# Redesigning a minibinder against HisH, step by step

HisH is the subunit of imidazole glycerol phosphate synthase that releases ammonia from glutamine.

The target sequence: MINITIIDTGCANLSSVKFAFDRLGYNTEITFDLNKIKSADKLILPGVGTANAAMYNLQERQLIETIQNLTQPVLGICLGMQLMTEFSEEGNVPTLNLISGKTNRIPDTGLPLPQMGWNRVQFVKNCPLFDGIVQNSHFYFVHSYAVSPNEHSVAISNYGVNFSAAIAKENFYGVQFHPERSGKNGALLLKNFVEKVPF

The starting binder, a helical miniprotein of 84 residues: PPPMDEGEDEEEYILVNMAVDEVARMLVEGSDQKEVNKVLKEEFGVEANDEQWKKIKEYIPETERAMTKEEERKAYDLFKEMMQ

Computed backbone of the complex, before any changes:
Amino acid sequence: MINITIIDTGCANLSSVKFAFDRLGYNTEITFDLNKIKSADKLILPGVGTANAAMYNLQERQLIETIQNLTQPVLGICLGMQLMTEFSEEGNVPTLNLISGKTNRIPDTGLPLPQMGWNRVQFVKNCPLFDGIVQNSHFYFVHSYAVSPNEHSVAISNYGVNFSAAIAKENFYGVQFHPERSGKNGALLLKNFVEKVPF
Amino acid sequence: PPPMDEGEDEEEYILVNMAVDEVARMLVEGSDQKEVNKVLKEEFGVEANDEQWKKIKEYIPETERAMTKEEERKAYDLFKEMMQ
């Protein structure tokens, strides 16, 4: 049975991610134990809350270097995606620096912040996460900060400006939306992470 | 969702609205009070008593229609109170 580990970043929402995998029939373990993280087959880097609080928790738990050195597939969700970049304006903090880019506050275009609700996701590169998902399907977003489109973007959304809905580099994948709250397409994306993303 | 008030904590605003959105989805799917409370407890650390459940059913549609601005405000205020 594949060993899927949810990295305990100290955020809310850990249970909803675990429940999403339970509904798919996968058992997951929430932990910050370094040995369990290093031995996992695939990992989830979840997050809600601020980037500076999350980076502080990761540092206090001595997880930064371990995460940076993971070679197994890792999926960052919402804040977890943003932590994969170089820097976040949310608290003006360096982040994990796994994928080039920076997290910035979404510009004021007259739309309310945070973005909250369903939005279209345009797949712009082949990515196993999207296998069997219809182009421009809706996913659930809740965020005030985003990563601008760059060479690592595999999906784009628009909320007054274009932003990276998903990024990927090597074994690191990130989604800005919450697949655990995105209905059957979110569930399929999580299933694809387990079953289609290569080791 | 209703506009965020001046000085309101953005993390609280996000969590409250996430709870409203989750319950709205569950009501459209036909979930009952017991099922909704299991999710509210496990994901948000709260439960609706019978009076609060009645208000949830009044403020949040059980169909796929959009909530009115008045419904959004009432639902938000209810969940904010529950989550304090």

The site on HisH was built largely from loops, with contributions from helices and strands. It mixed nonpolar residues (F19, V48, P114, M116, V142) with polar ones (N13, S15, S16, Y140, S144) and the positively charged R105 and R181. The starting binder laid its first helix across this surface, while its second helix reached the target's S16 and F19.

Nothing was measured at the bench: all structures and effects on binding were computed. Each step altered the best design so far, called the reference, and was judged against it.

## Step 1: E11→N, M18→F and E43→D

With these three changes, predicted binding went up. On the first helix, M18 had rested against the target's V142 and R181. The broader phenylalanine ring kept both and also reached N13, V48 and H178, plausibly filling the space better.

On the second helix, E43 had touched the target's S16 and F19 and formed a salt bridge with R181. The shorter D43 instead sat against A12 and hydrogen-bonded to the side chain and backbone of S15. Binder N11 lost the hydrogen bond that E11 had made to the target's T50 backbone. No single change could claim the gain, and all three went into the new reference.

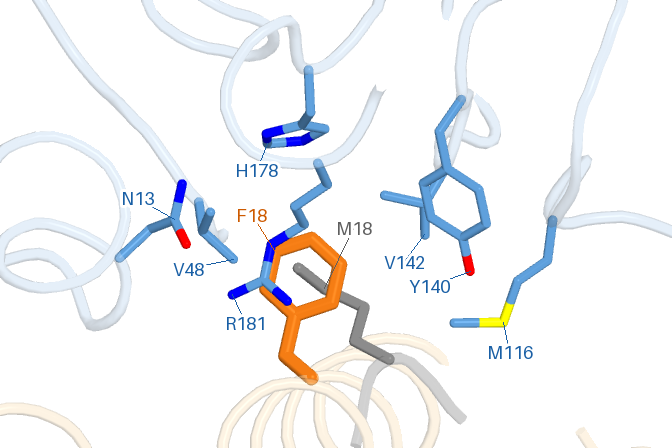
M18→F among target residues including N13, V48, V142, H178 and R181, with the old side chain gray, the new one orange and the target's residues blue. In every panel, a dashed line is a polar contact in that particular model; some don't hold up in repeat predictions, and the text doesn't count them.

## Step 2: I14→T, E22→D and F44→E

Engineered into the reference, these changes greatly loosened modelled binding, and the binder could no longer be placed reliably. In the reference, I14 had covered the target's P114 and V142, F44 had leaned on A12, and E22 had bonded to S16 and R181. Making two nonpolar contact residues polar was a likely cost, though the shorter acid at position 22 may have contributed. The set was discarded.

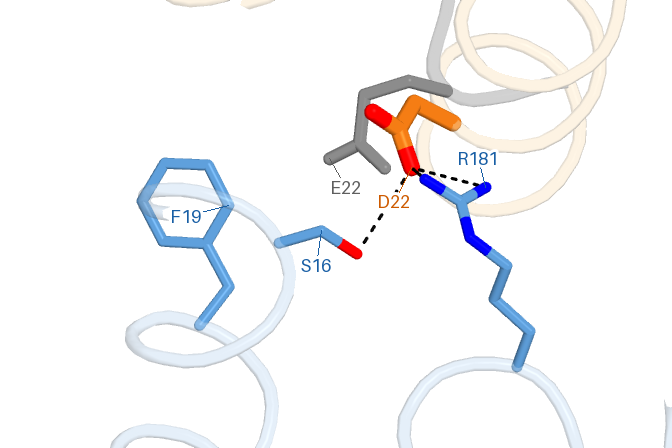
E22→D beside target residues S16, F19 and R181.

## Step 3: E10→Q, F18→L and R25→S

For this variant, binding was expected to be weaker than the reference's. The neutral Q10 kept a hydrogen bond to the target's S144 but lost the salt bridge to R105 and the contact with P114. L18 still met the target's V48 and R181, yet fell short of N13, V142 and H178. S25 removed a positive charge that had lain close to the target's R181, along with the contact itself. Any relief from that repulsion was apparently outweighed, and the reference stood.

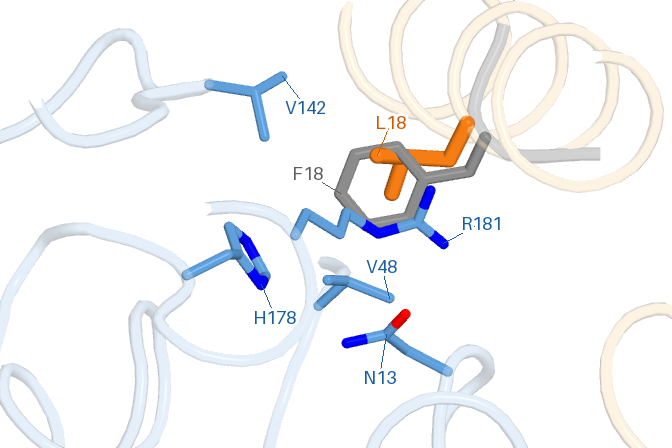
F18→L with target residues N13, V48, V142, H178 and R181.

## Step 4: I14→Y, F18→Y and F79→L

Compared with the reference, this binder showed a large loss of predicted affinity, and its position on HisH became uncertain. Tyrosine may have been too bulky where I14 had fitted against the target's P114 and V142, or its hydroxyl may have been hard to bury at position 18. F79, on the binder's fourth helix, had no lasting contact with HisH but could have mattered to the fold. These causes could not be separated, and none of the changes was kept.

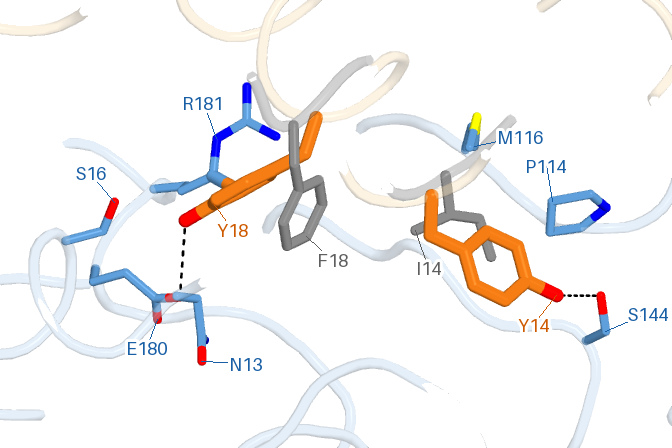
F18→Y and I14→Y with target residues including N13, P114, M116, S144 and R181.

## Step 5: E22→L

With E22→L, computed binding went down. Glutamate had hydrogen-bonded to the target's S16 and paired with R181. Leucine could do neither and settled against the target's F19, while binder D21 took over the salt bridge to R181. The cost might have come from losing the polar bonds or from fitting a bulky nonpolar group here, which this step alone could not distinguish. E22 stayed in the reference.

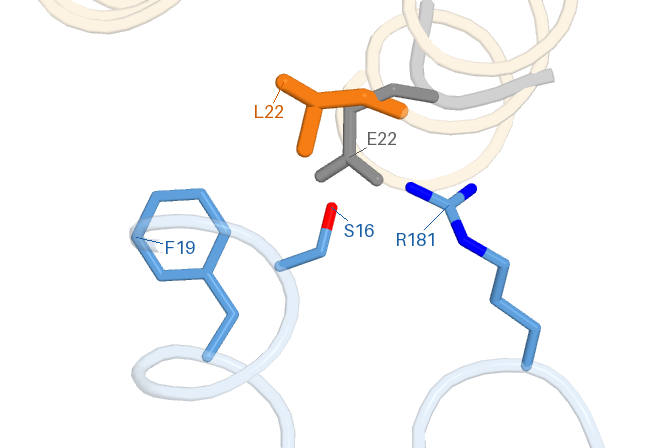
E22→L near target residues S16, F19 and R181.

## Step 6: D43→H

Introduced into the reference, D43→H sharply weakened predicted binding and left no trustworthy arrangement of the complex. Aspartate had tucked against the target's A12 and bonded to S15. A compact carboxylate is well suited to accepting hydrogen bonds from a backbone NH and a serine hydroxyl, and a larger, mostly neutral ring probably could not reproduce that geometry. The change was dropped.

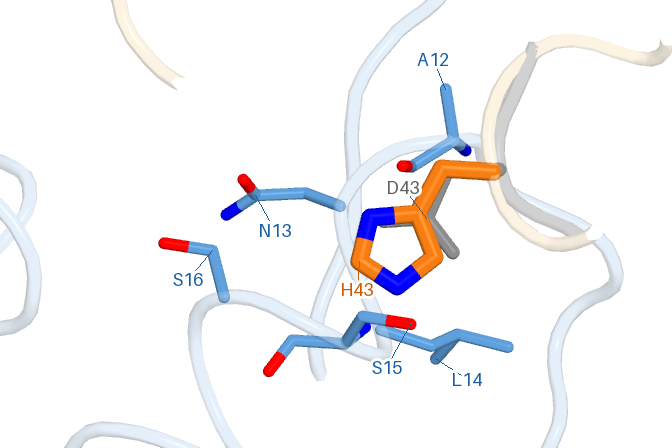
D43→H, laid onto the reference's pose, with target residues A12 through S16.

## Step 7: F18→E

The F18→E variant was expected to bind far more weakly than the reference. No dependable binding mode emerged, so the explanation had to come from the old contacts. The ring had been surrounded by target residues including V48, V142 and H178, and burying a charge there would mean stripping away its water. Even the nearby positive R181 of the target apparently could not compensate. F18 was retained.

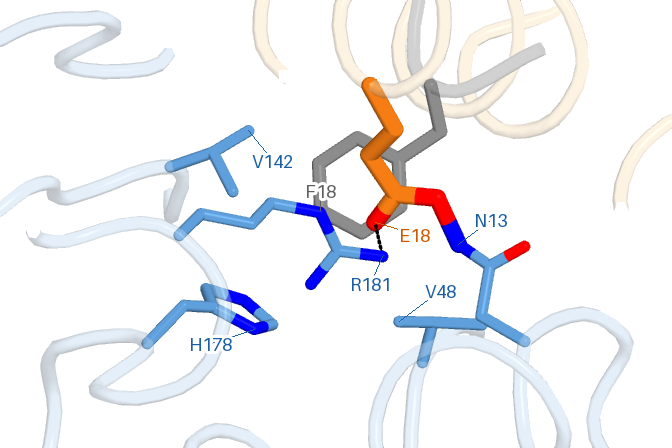
F18→E with target residues N13, V48, V142, H178 and R181.

## Step 8: E42→S

Relative to the reference, the binder carrying E42→S showed essentially no change in predicted affinity. On the second helix, glutamate had only grazed the target's S15, and serine did the same. In this design, the position seemed to depend on neither length nor charge. With nothing gained, the reference kept E42.

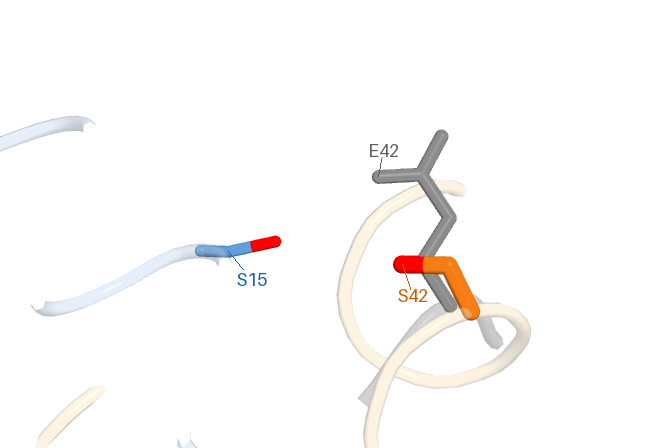
E42→S next to the target's S15.

## Step 9: E10→D

With E10→D, modelled binding stayed put. The shorter acid no longer touched the target's P114, but it preserved the salt bridge to R105 and the hydrogen bond to S144. This suggested that the carboxylate mattered more than the length of the chain carrying it. The reference remained as it was.

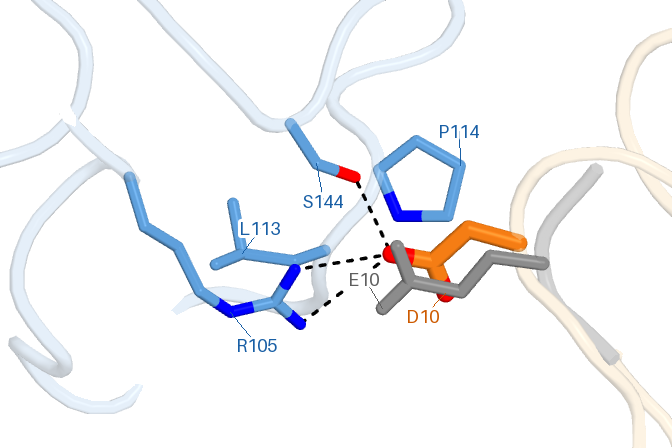
E10→D with target residues R105, L113, P114 and S144.

## Step 10: D43→R

Built into the reference, D43→R severely loosened computed binding, and the binder found no well-defined place on HisH. Arginine is long, positive and a hydrogen-bond donor, nearly the opposite of the aspartate that had fitted beside the target's A12 and S15. Together with the histidine result, this pointed to a niche that preferred a small acceptor. D43 stayed.

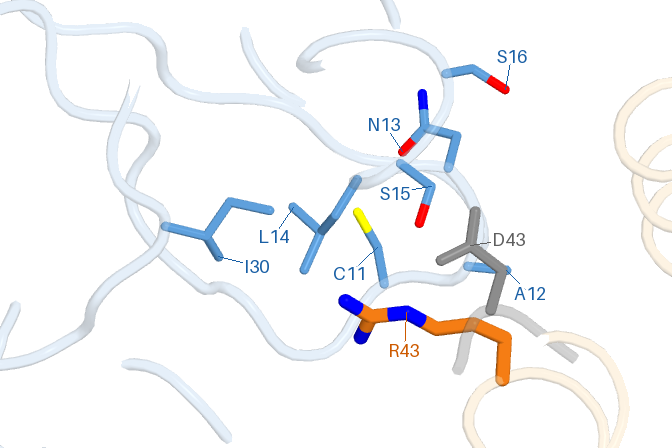
D43→R with target residues C11 through S16 and I30.

## Step 11: E22→G

For the E22→G variant, binding was predicted to be stronger than the reference's. Glycine gave up the bonds to the target's S16 and R181, and merely brushed the latter. Other binder residues picked up those partners: the F18 backbone hydrogen-bonded to R181, and D43 to S16. D21 also pressed against the target's Y140, although E10 lost touch with P114, I14 with V142, and D43 lost a hydrogen bond to S15.

Glycine usually destabilizes a helix, but removing the side chain may have let this one seat differently. If so, leucine's trouble in step 5 had been its bulk more than the missing salt bridge. This variant became the reference.

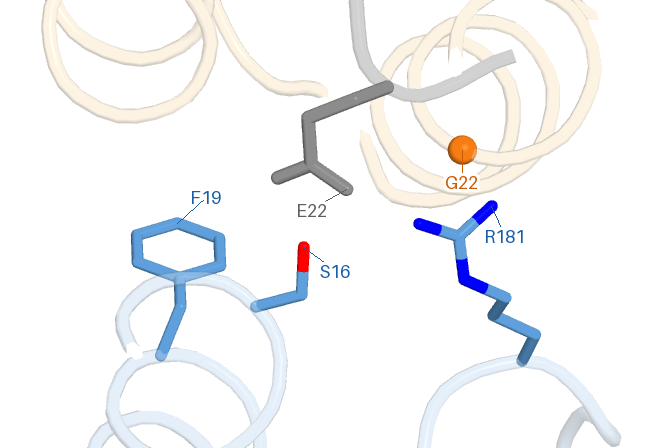
E22→G beside target residues S16, F19 and R181.

## Step 12: N17→M, E35→L and E42→Q

In comparison with the reference, this binder showed a large loss of modelled affinity. Little happened at the changed positions. M17 lay against the target's M116 as N17 had, Q42 kept the hydrogen bond to S15 that E42 by now made, and L35 lost only a glancing touch on F19.

Elsewhere, binder D43 lost its hold on the target's N13 and L14 backbone, and D21 its packing against Y140, while binder N11 and I14 gained contacts. These mixed shifts did not explain so large a drop. The set was rejected.

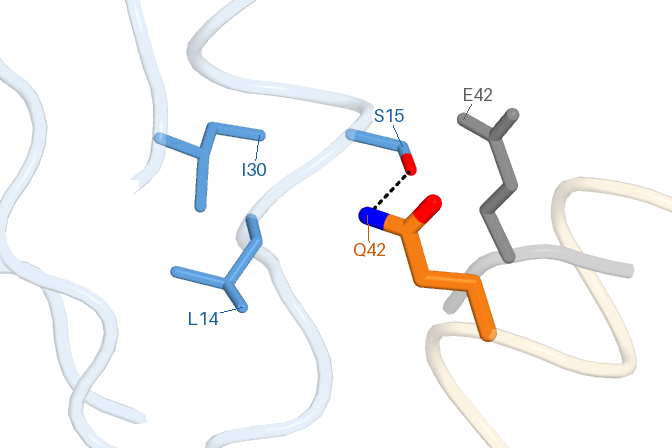
E42→Q with target residues L14, S15 and I30.

## Step 13: D21→L

With D21→L, predicted binding fell steeply, and the binder's placement became unreliable. On the first helix, aspartate had rested against the target's Y140 and hydrogen-bonded to it. Leucine could not make that bond, and it also removed a negative charge near binder R25 and target R181, perhaps leaving their repulsion unbalanced. The reference was unchanged.

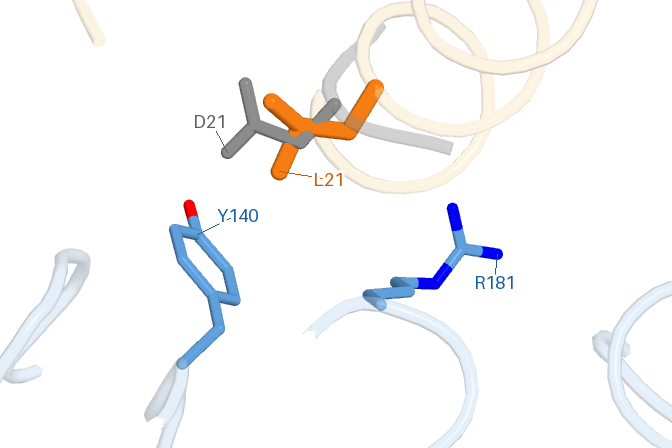
D21→L with target residues Y140 and R181.

## Step 14: D21→L, R25→D and E42→R

Engineered into the reference together, these changes tightened predicted binding. L21 left the target's Y140 and lay against R181, while D25 formed a salt bridge with that same arginine, replacing a like charge with an opposite one. R42 exchanged a hydrogen bond to the target's S15 for contact with I30. Binder E10 and I14 regained their contacts with P114 and V142. Losses included the F18 backbone bond to R181 and a salt bridge from binder E29 to target R23.

The leucine that had been so costly alone was therefore acceptable in new company. A reasonable inference was that D25 supplied the negative charge this region needed, although R42's share could not be separated. All three changes were carried forward.

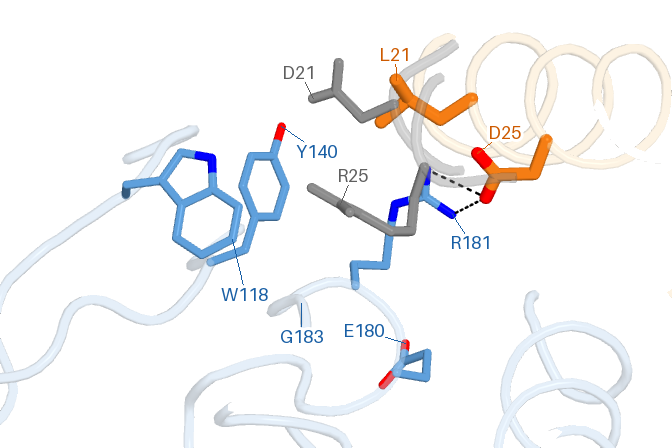
D21→L and R25→D with target residues W118, Y140, E180, R181 and G183.

## Step 15: F44→Y

The F44→Y variant was expected to bind more strongly than the reference. Both rings, on the binder's second helix, leaned on the target's A12, and no new hydrogen bond appeared, so the contacts did not account for the gain. A hydroxyl might suit a partly exposed position, but that was conjecture. Y44 joined the reference.

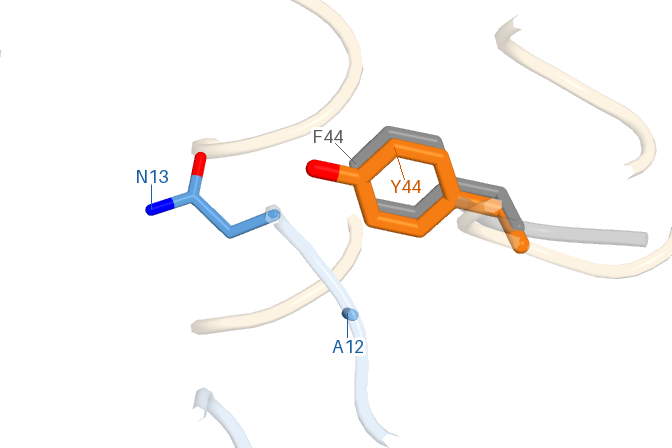
F44→Y beside target residues A12 and N13.

## Step 16: T63→D

Compared with the reference, the binder carrying T63→D showed about the same computed affinity. Position 63 lay in a binder loop, where neither residue made sustained contact with HisH, so the added charge presumably had no target partner. The change was not adopted.

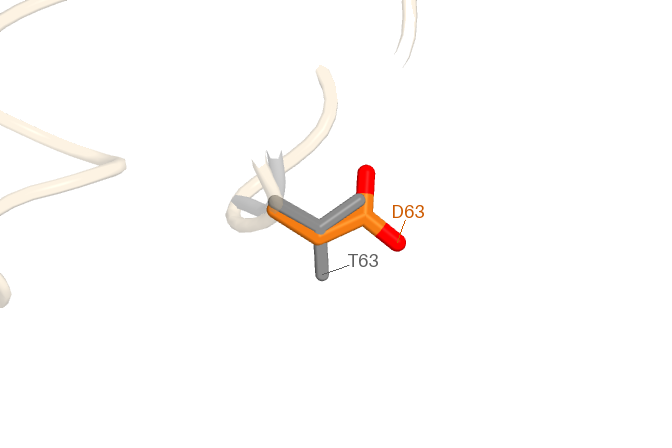
T63→D, with no target residue close enough to be drawn.

## The final design

The best design overall came from step 15, and its predicted binding was far better than the starting binder's. It carried E11→N, M18→F, D21→L, E22→G, R25→D, E42→R, E43→D and F44→Y, and its interface was modelled with confidence.

The final sequence: PPPMDEGEDENEYILVNFAVLGVADMLVEGSDQKEVNKVLKRDYGVEANDEQWKKIKEYIPETERAMTKEEERKAYDLFKEMMQ

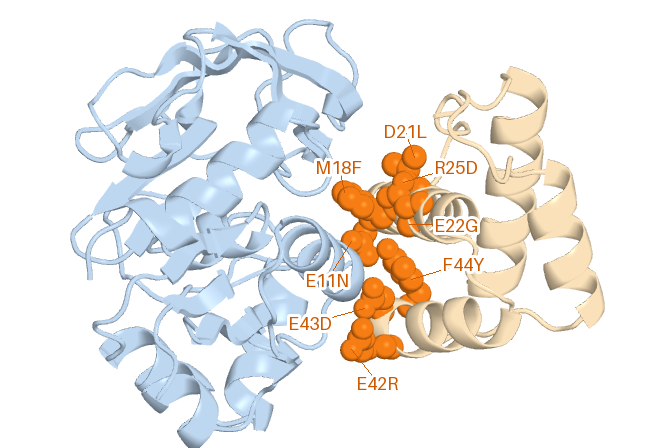
The whole final complex, with the target pale blue, the binder pale orange and the side chains that differ from the start shown as orange spheres.

## What HisH wanted from a binder

On the first helix, the predictions favored phenylalanine at position 18, set among the target's N13, V48, V142, H178 and R181. Glutamate there was very costly, while leucine and tyrosine appeared only in losing combinations. Binder Y13, I14 and N17 extended the packing over the target's P114 and M116. At position 10, either acid served to engage the target's R105 and S144.

Around the target's R181, the favored arrangement was leucine at binder position 21, glycine at 22 and aspartate at 25. On the second helix, the predictions favored aspartate at 43, bonded to the target's L14 and S15 backbone, and tyrosine over phenylalanine at 44. Binder positions 42 and 63 looked more permissive.

The predictions argued against a charge at binder position 18, a bulky nonpolar residue at 22, a large or positive residue at 43, and removing the acid at 21 while position 25 still presented an arginine to the target's R181.